# Substitutions in a minibinder against a DUF2285 domain-containing protein

The target is a DUF2285 domain-containing protein.

Target sequence: MNSRTFDYSTDPSHTWDDEIARNTAMFFEADRLDALAYQLIESYSGDPVTWTRFTEAKKLADTQRTAAYREWMRIQRAMRK

Starting binder sequence: SPEKKAKKKFKKAKKKILKLLKDKNITKYERNDKIVSVINKFYAEVDKIVKSEPRPSEELVFSAAAYKKELDDLLYDIPD

Structure prediction before any mutation:
Amino acid sequence: MNSRTFDYSTDPSHTWDDEIARNTAMFFEADRLDALAYQLIESYSGDPVTWTRFTEAKKLADTQRTAAYREWMRIQRAMRK
Amino acid sequence: SPEKKAKKKFKKAKKKILKLLKDKNITKYERNDKIVSVINKFYAEVDKIVKSEPRPSEELVFSAAAYKKELDDLLYDIPD
Repeated sequence: MNSRTFDYSTDPSHTWDDEIARNTAMFFEADRLDALAYQLIESYSGDPVTWTRFTEAKKLADTQRTAAYREWMRIQRAMRK
Repeated sequence: SPEKKAKKKFKKAKKKILKLLKDKNITKYERNDKIVSVINKFYAEVDKIVKSEPRPSEELVFSAAAYKKELDDLLYDIPD
């Protein structure tokens, strides 16, 4: 009698390379957005609009990085099973 | 002063994050979520401080941005 259980972590047709590559790209995008945000504030000279633009750009960067990190943790946890 | 207020908020947030980094009773996933929450609260508080100023000083703005960067660096330097 032969019992078969499919576990995606051991399925030879499943590769993590594509998921890891997409996740790496998410971190690169977060880095790019972060650099753009800090570039905005470097020219601050008293105009409060500059602070607002910085906070908006930083929020985009932080949102992207949070998503990238949570996906990284999901991948790492799934790979360890 | 708004500069002092921002620095006080930063020191409080940093202390809380350093405590979380040493906490052995939570998973790394719980720790990450808690640290993110601390940073978000700090940033919202500092944003209010800056926006309450009609013409925020360079000291306030540059230090607020630098504080945010320092706290983010603590989050993303966590070893596995």

All structures here are computed models, and every effect on binding is an estimate that has not been tested by experiment.

## Binder helix 2 and its neighbours

Problem 1. The binder's Tyr29, in helix 2, rests against target Met73. How should p.Tyr29Glu rank against the starting sequence in predicted binding?

Solution. Above it. Glu29 forms a salt bridge with target Arg77, which suggests that an acid suits this spot better than an aromatic ring. This variant becomes the parent sequence, on which trials are built until another outranks it.

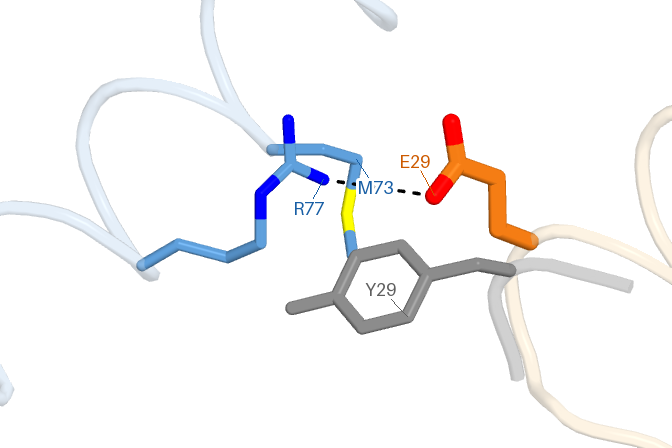
The p.Tyr29Glu site, with the old side chain in gray, the new one in orange, and target Met73 and Arg77 in blue. These views use one predicted model apiece and draw its polar contacts as dashes; the text counts only contacts that most of the models share.

Problem 2. Binder Asn32 contacts target Tyr69, and Pro56, in the binder's loop, has a backbone hydrogen bond with target Tyr44. Is it true that p.Asn32Asp with p.Pro56Tyr would leave binding unaffected?

Solution. No, predicted binding drops sharply. The variant cannot be placed reliably on the target, so no contacts explain the result. Losing proline's rigidity may unsettle the loop, or the new charge may be unwelcome; this trial cannot separate the two.

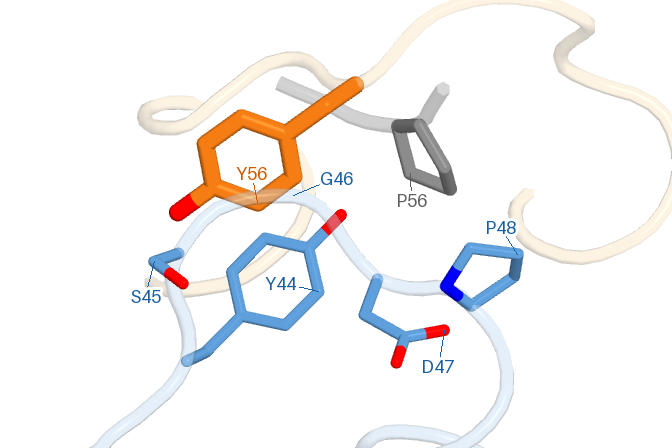
The p.Pro56Tyr substitution, overlaid on the parent sequence's pose, beside target Tyr44, Gly46 and Pro48.

Problem 3. Binder Tyr43 lies against target Phe54 and Thr55. Binder Asp72, in helix 3, pairs with target Lys58 but sits near the target's acidic Asp34 and Asp62. Does p.Tyr43Asn with p.Asp72Asn hurt binding?

Solution. Yes, predicted binding suffers badly. Asn72 hydrogen-bonds to target Asp62, but Asn43 only grazes that residue, and binder Lys68 loses its salt bridge to it. Removing the large ring plausibly costs more than relieving charge repulsion returns, though neither substitution is tested alone.

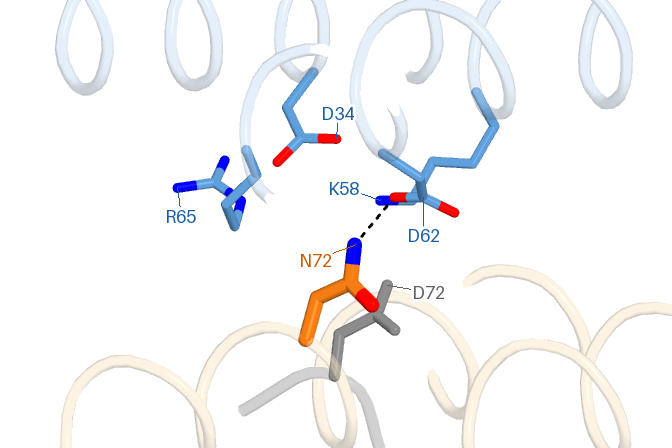
The p.Asp72Asn site with target Asp34, Lys58, Asp62 and Arg65.

Problem 4. Binder Asn32 still touches target Tyr69, and binder Asp72 still sits among target Lys58, Asp34 and Asp62. Explain briefly how p.Asn32Phe with p.Asp72Gln changes binding.

Solution. The pair boosts predicted binding. Phe32 spreads across target Thr66, Tyr69, Arg70 and Met73, while Gln72 settles against target Asp62, which also gains a hydrogen bond from binder Tyr43. Broader burial and less repulsion between acids may both contribute. Both substitutions join Glu29 in the parent sequence.

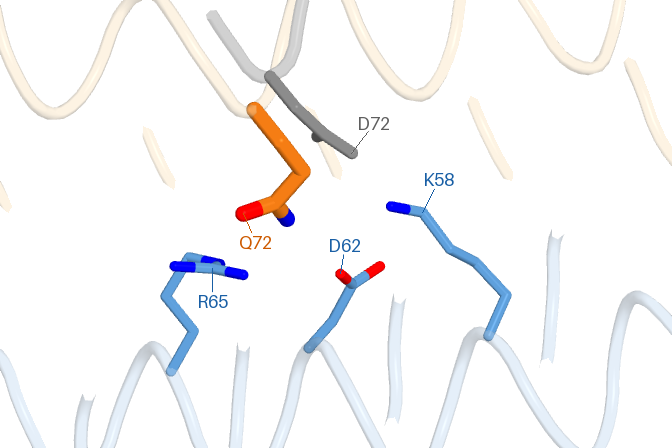
The p.Asp72Gln site with target Lys58, Asp62 and Arg65.

## Around target Trp51 and Tyr44

Problem 5. Arg55, in the binder's loop, touches target Gly46, and binder Lys68, in helix 3, lies along target Trp51, Phe54 and Lys58. How should p.Arg55Lys with p.Lys68Gln rank against the parent sequence?

Solution. About level in predicted binding, so neither is kept. Lys55 brushes target Tyr44, and Gln68 makes faint contact with target Tyr38, Trp51, Phe54 and Lys58. A positive charge at binder position 68 appears dispensable.

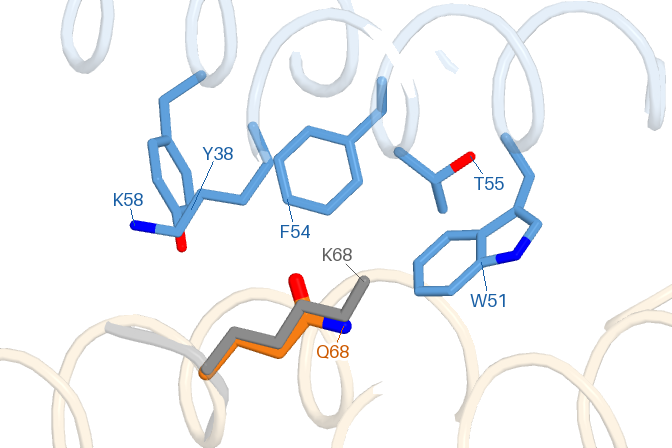
The p.Lys68Gln site with target Tyr38, Trp51, Phe54 and Lys58.

Problem 6. Binder Lys68 spans target Trp51, Phe54 and Lys58, while Ile78, in the binder's tail, meets target Tyr69. Is it true that p.Lys68Arg with p.Ile78Leu would leave binding unaffected?

Solution. No, binding is predicted to drop. Of lysine's partners, Arg68 keeps only target Phe54, and Leu78 scarcely reaches target Tyr69. Both substitutions preserve chemical class, so a poorer fit of shape at either site is the likely cause.

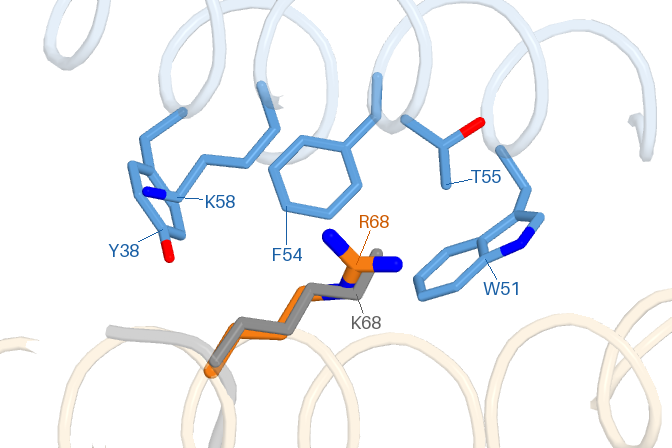
The p.Lys68Arg site with target Tyr38, Trp51, Phe54 and Lys58.

Problem 7. Binder Ala64, in helix 3, sits against target Trp51. Does p.Ala64Val hurt binding?

Solution. No, modelled binding is essentially unchanged, and alanine stays. Val64 touches the same tryptophan, but binder Lys51 and Lys68 lose contact with it. The extra bulk may simply replace packing that other residues were supplying.

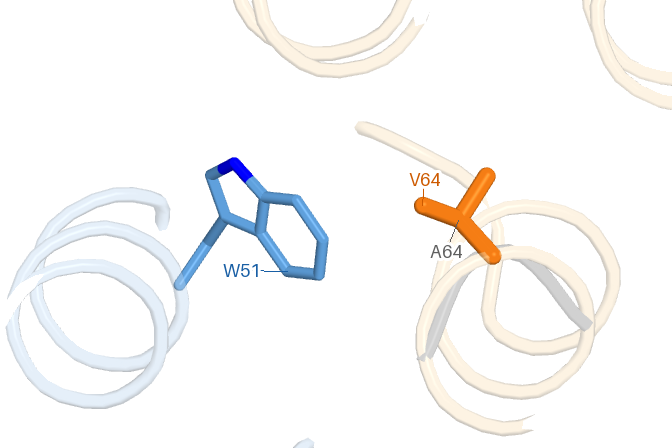
The p.Ala64Val site beside target Trp51.

Problem 8. Binder Arg55 leans on Gly46 in a target loop. Explain briefly how p.Arg55Lys alone changes binding.

Solution. It leaves predicted binding as is, and the parent sequence stands. Lys55 keeps the contact with target Gly46, so one long, basic side chain seems to serve as well as the other.

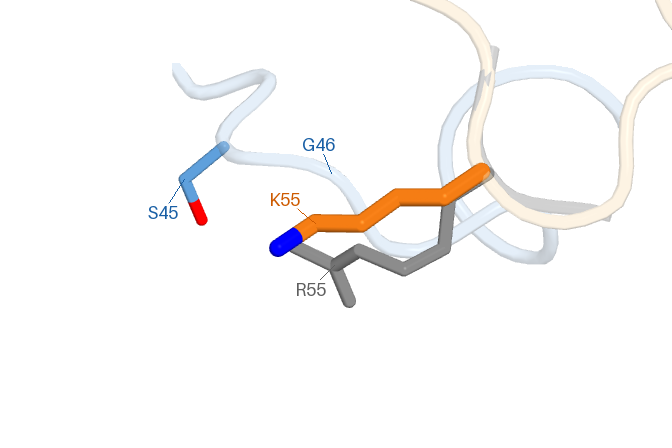
The p.Arg55Lys site with target Ser45 and Gly46.

Problem 9. Binder Glu29 now touches target Met73 as well as pairing with Arg77. Binder Ala65, in helix 3, contacts target Phe54 and has a backbone hydrogen bond with target Tyr38. Where should p.Glu29Asp with p.Ala65Ile rank against the parent sequence?

Solution. Below it, by prediction. Asp29 keeps the salt bridge but loses target Met73. Ile65 contacts target Ile41 and Phe54 but lacks the bond to Tyr38. The shorter acid may have too little reach, or the branched isoleucine may hinder the close approach of helix 3.

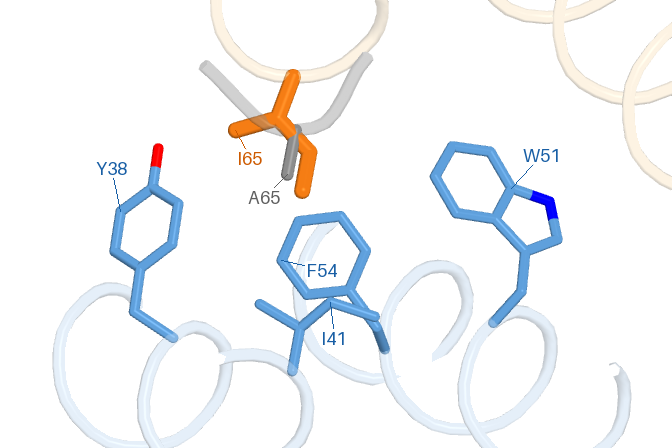
The p.Ala65Ile site with target Tyr38, Ile41, Trp51 and Phe54.

Problem 10. Binder Val50, in helix 2, nestles against target Trp51. Is it true that p.Val50Lys would leave binding unaffected?

Solution. No, computed binding falls steeply. Lys50 still touches target Trp51, but the binder's neighbouring Lys51 no longer does, and binder Tyr43 loses contact with target Lys58. The likely cost is placing a charge, partly stripped of water, where a compact nonpolar group covers the ring.

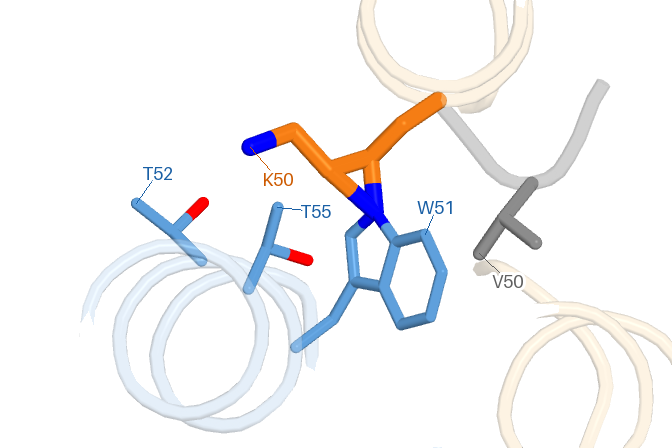
The p.Val50Lys site with target Trp51, Thr52 and Thr55.

Problem 11. In binder helix 3, Phe62 contacts target Tyr44 and Gln72 contacts target Asp62. Does p.Phe62Lys with p.Gln72Val hurt binding?

Solution. No, expected binding is about the same, and neither is adopted. Lys62 hydrogen-bonds to the backbone of target Glu42, while Val72 only skims target Lys58, Asp62 and Arg65. Both positions may be tolerant, although a gain at one could mask a loss at the other.

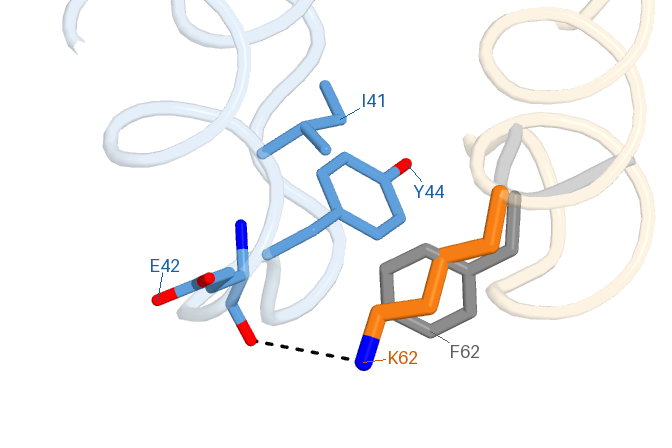
The p.Phe62Lys site with target Ile41, Glu42 and Tyr44.

## Along the target from Lys58 to Arg77

Problem 12. Binder Phe32 covers target Thr66, Tyr69, Arg70 and Met73. Binder Tyr43 lies against target Lys58 and Asp62, hydrogen-bonding to the latter. Explain briefly how p.Phe32Tyr with p.Tyr43Asn changes binding.

Solution. The pair erodes predicted binding. Tyr32 hydrogen-bonds to target Thr66 but keeps its packing only with Tyr69, and Asn43 hardly reaches target Asp62. Thinner packing at either site could be responsible. Both variants containing Asn43 fare poorly, which casts suspicion on it without isolating it.

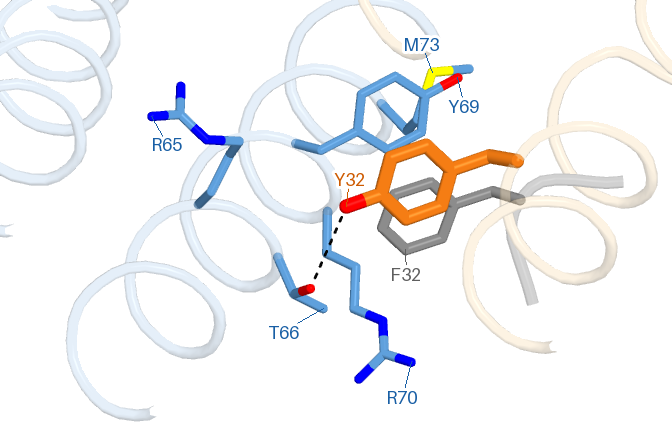
The p.Phe32Tyr site with target Thr66, Tyr69, Arg70 and Met73.

Problem 13. The ring of binder Phe32 occupies that same target patch between Thr66 and Met73. How should p.Phe32Asp alone rank against the parent sequence?

Solution. Below it in modelled binding. Asp32 retains just a slight contact with target Tyr69, and binder Glu29 loses its contact with target Met73. A short, charged side chain apparently cannot replace the ring's broad nonpolar surface, which supports a contribution from Phe32 itself.

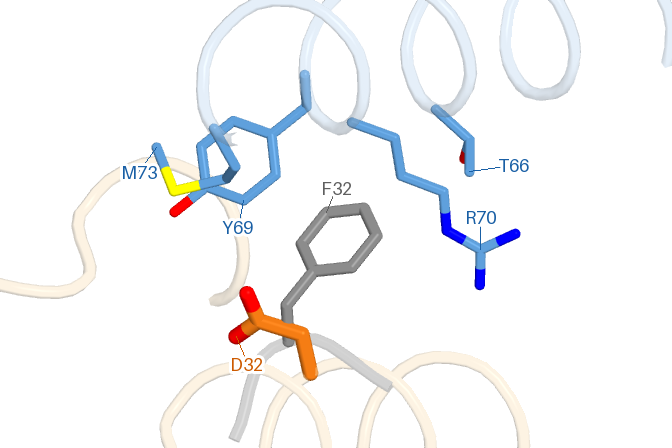
The p.Phe32Asp site with target Thr66, Tyr69, Arg70 and Met73.

Problem 14. Binder Glu29 engages target Met73 and Arg77, and binder Lys68 runs along target Trp51, Phe54 and Lys58. Is it true that p.Glu29Asp with p.Lys68Leu would leave binding unaffected?

Solution. No, binding is expected to drop. Asp29 again keeps only the bridge to target Arg77, and Leu68 touches only target Phe54. Either loss could matter. Since the variant with neutral Gln68 holds level, altered reach or shape is a likelier explanation than the missing positive charge.

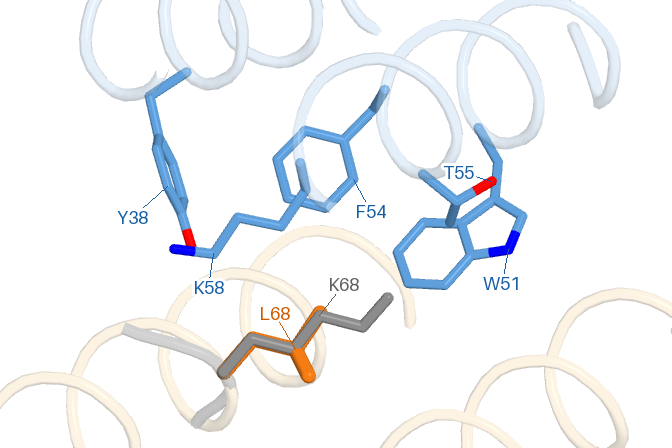
The p.Lys68Leu site with target Tyr38, Trp51, Phe54 and Lys58.

## The first turn of binder helix 3

Problem 15. Binder Arg55 touches target Gly46, and binder Val61 fits among target Ile41, Tyr44 and Trp51. Does p.Arg55Ala with p.Val61Ala hurt binding?

Solution. No, predicted binding is essentially unchanged, and the parent sequence is retained. Ala55 grazes target Tyr44 and Gly46, while Ala61 keeps target Tyr44 and Trp51. Binder Phe62 and Ala65 take up contact with target Ile41, perhaps compensating for the smaller side chain.

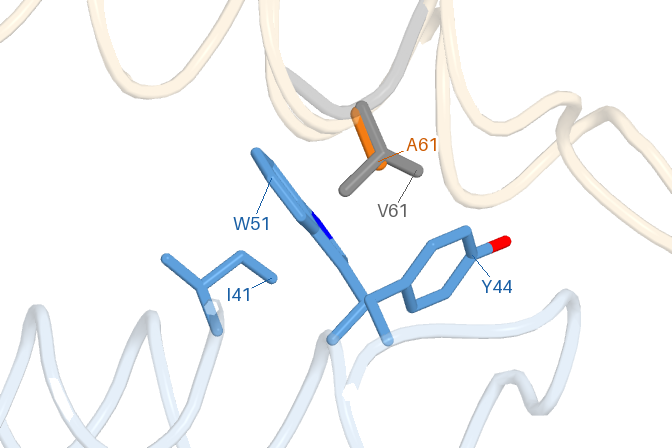
The p.Val61Ala site with target Ile41, Tyr44 and Trp51.

Problem 16. Binder Glu58 rests on target Tyr44. Explain briefly how p.Glu58Leu changes binding.

Solution. It leaves computed binding as is and is not carried forward. Leu58 meets the same tyrosine, suggesting that this contact does not depend on an acidic group and gains little from a nonpolar one.

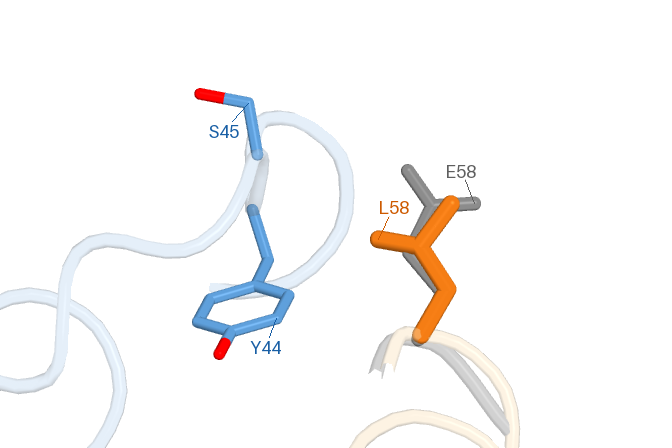
The p.Glu58Leu site with target Tyr44 and Ser45.

Problem 17. Binder Tyr43 contacts target Lys58 and Asp62, and binder Val61 contacts target Ile41, Tyr44 and Trp51. How should p.Tyr43Lys with p.Val61Phe rank against the parent sequence?

Solution. Far below it in predicted binding. Lys43 forms a salt bridge with target Asp62, and Phe61 adds target Thr50 to valine's partners, so the contacts do not readily explain so large a fall. Loss of the tyrosine ring or crowding by the phenylalanine may be responsible.

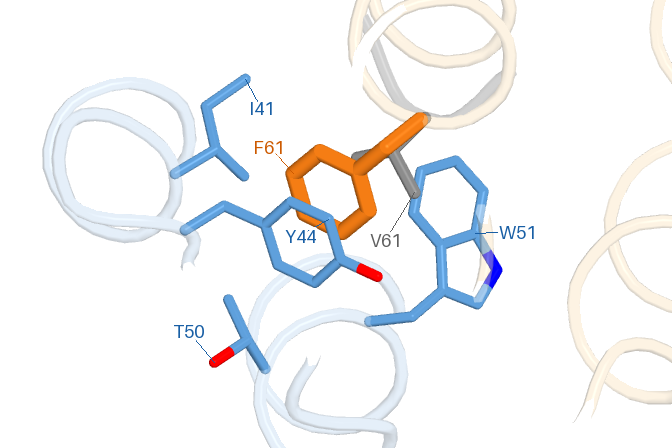
The p.Val61Phe site with target Ile41, Tyr44, Thr50 and Trp51.

Problem 18. Binder Glu58 has target Tyr44 as its packing partner. Is it true that p.Glu58Tyr would leave binding unaffected?

Solution. Yes, predicted binding is essentially unaffected, so glutamate stays. Tyr58 reaches target Ser45 as well as Tyr44. With acidic, aliphatic and aromatic residues ranking alike, this position probably has little chemical preference.

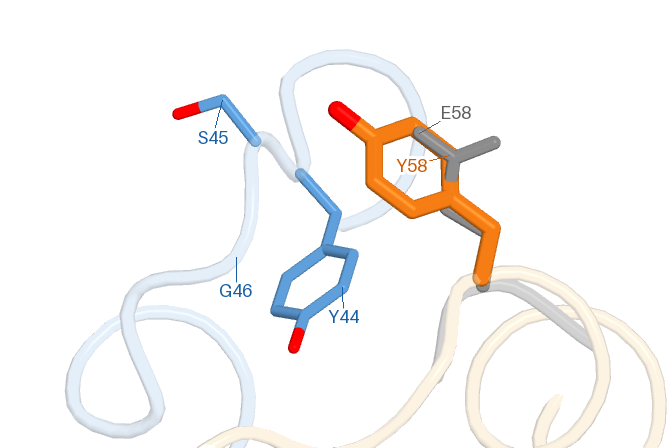
The p.Glu58Tyr site with target Tyr44, Ser45 and Gly46.

## The whole interface

The best design overall is the parent sequence from trial 4, carrying p.Tyr29Glu, p.Asn32Phe and p.Asp72Gln. Its predicted binding ranks far above that of the starting sequence, and its interface is modelled with confidence.

Final binder sequence: SPEKKAKKKFKKAKKKILKLLKDKNITKEERFDKIVSVINKFYAEVDKIVKSEPRPSEELVFSAAAYKKELQDLLYDIPD

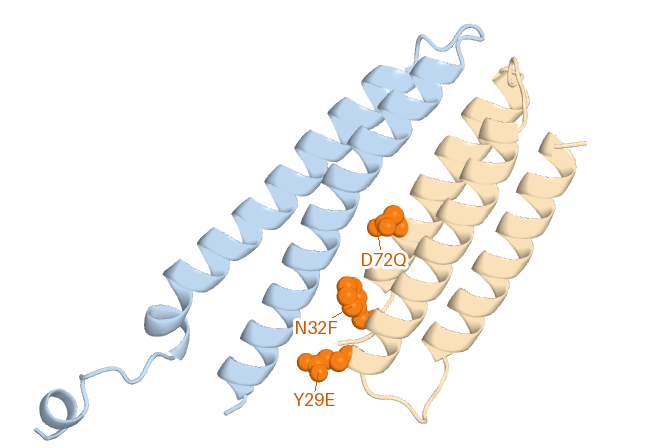
The final complex, with the target in pale blue, the binder in pale orange, and the side chains that differ from the start as orange spheres.

On binder helix 2, the predictions favor glutamate at position 29, reaching target Arg77 and Met73, and phenylalanine at 32, covering target Thr66, Tyr69, Arg70 and Met73. They also favor a compact nonpolar residue such as valine at 50, against target Trp51. Single substitutions support each of these choices. Tyrosine at binder position 43 also looks worth keeping, though that evidence comes only from paired substitutions.

On binder helix 3, paired trials point more tentatively to a neutral residue at 72 near target Asp62, a small alanine at 65 beside target Tyr38, and lysine or glutamine at 68. Binder positions 55, 58, 62 and 64 accept the replacements tried without predicted gain, and 61 accepts alanine in the pair tested.

The predictions argue most directly against lysine at binder position 50 and aspartate at 32. Shortening binder Glu29, replacing Pro56, and enlarging Val61 or Ala65 also call for caution, since each appears only in pairs with weaker predicted binding.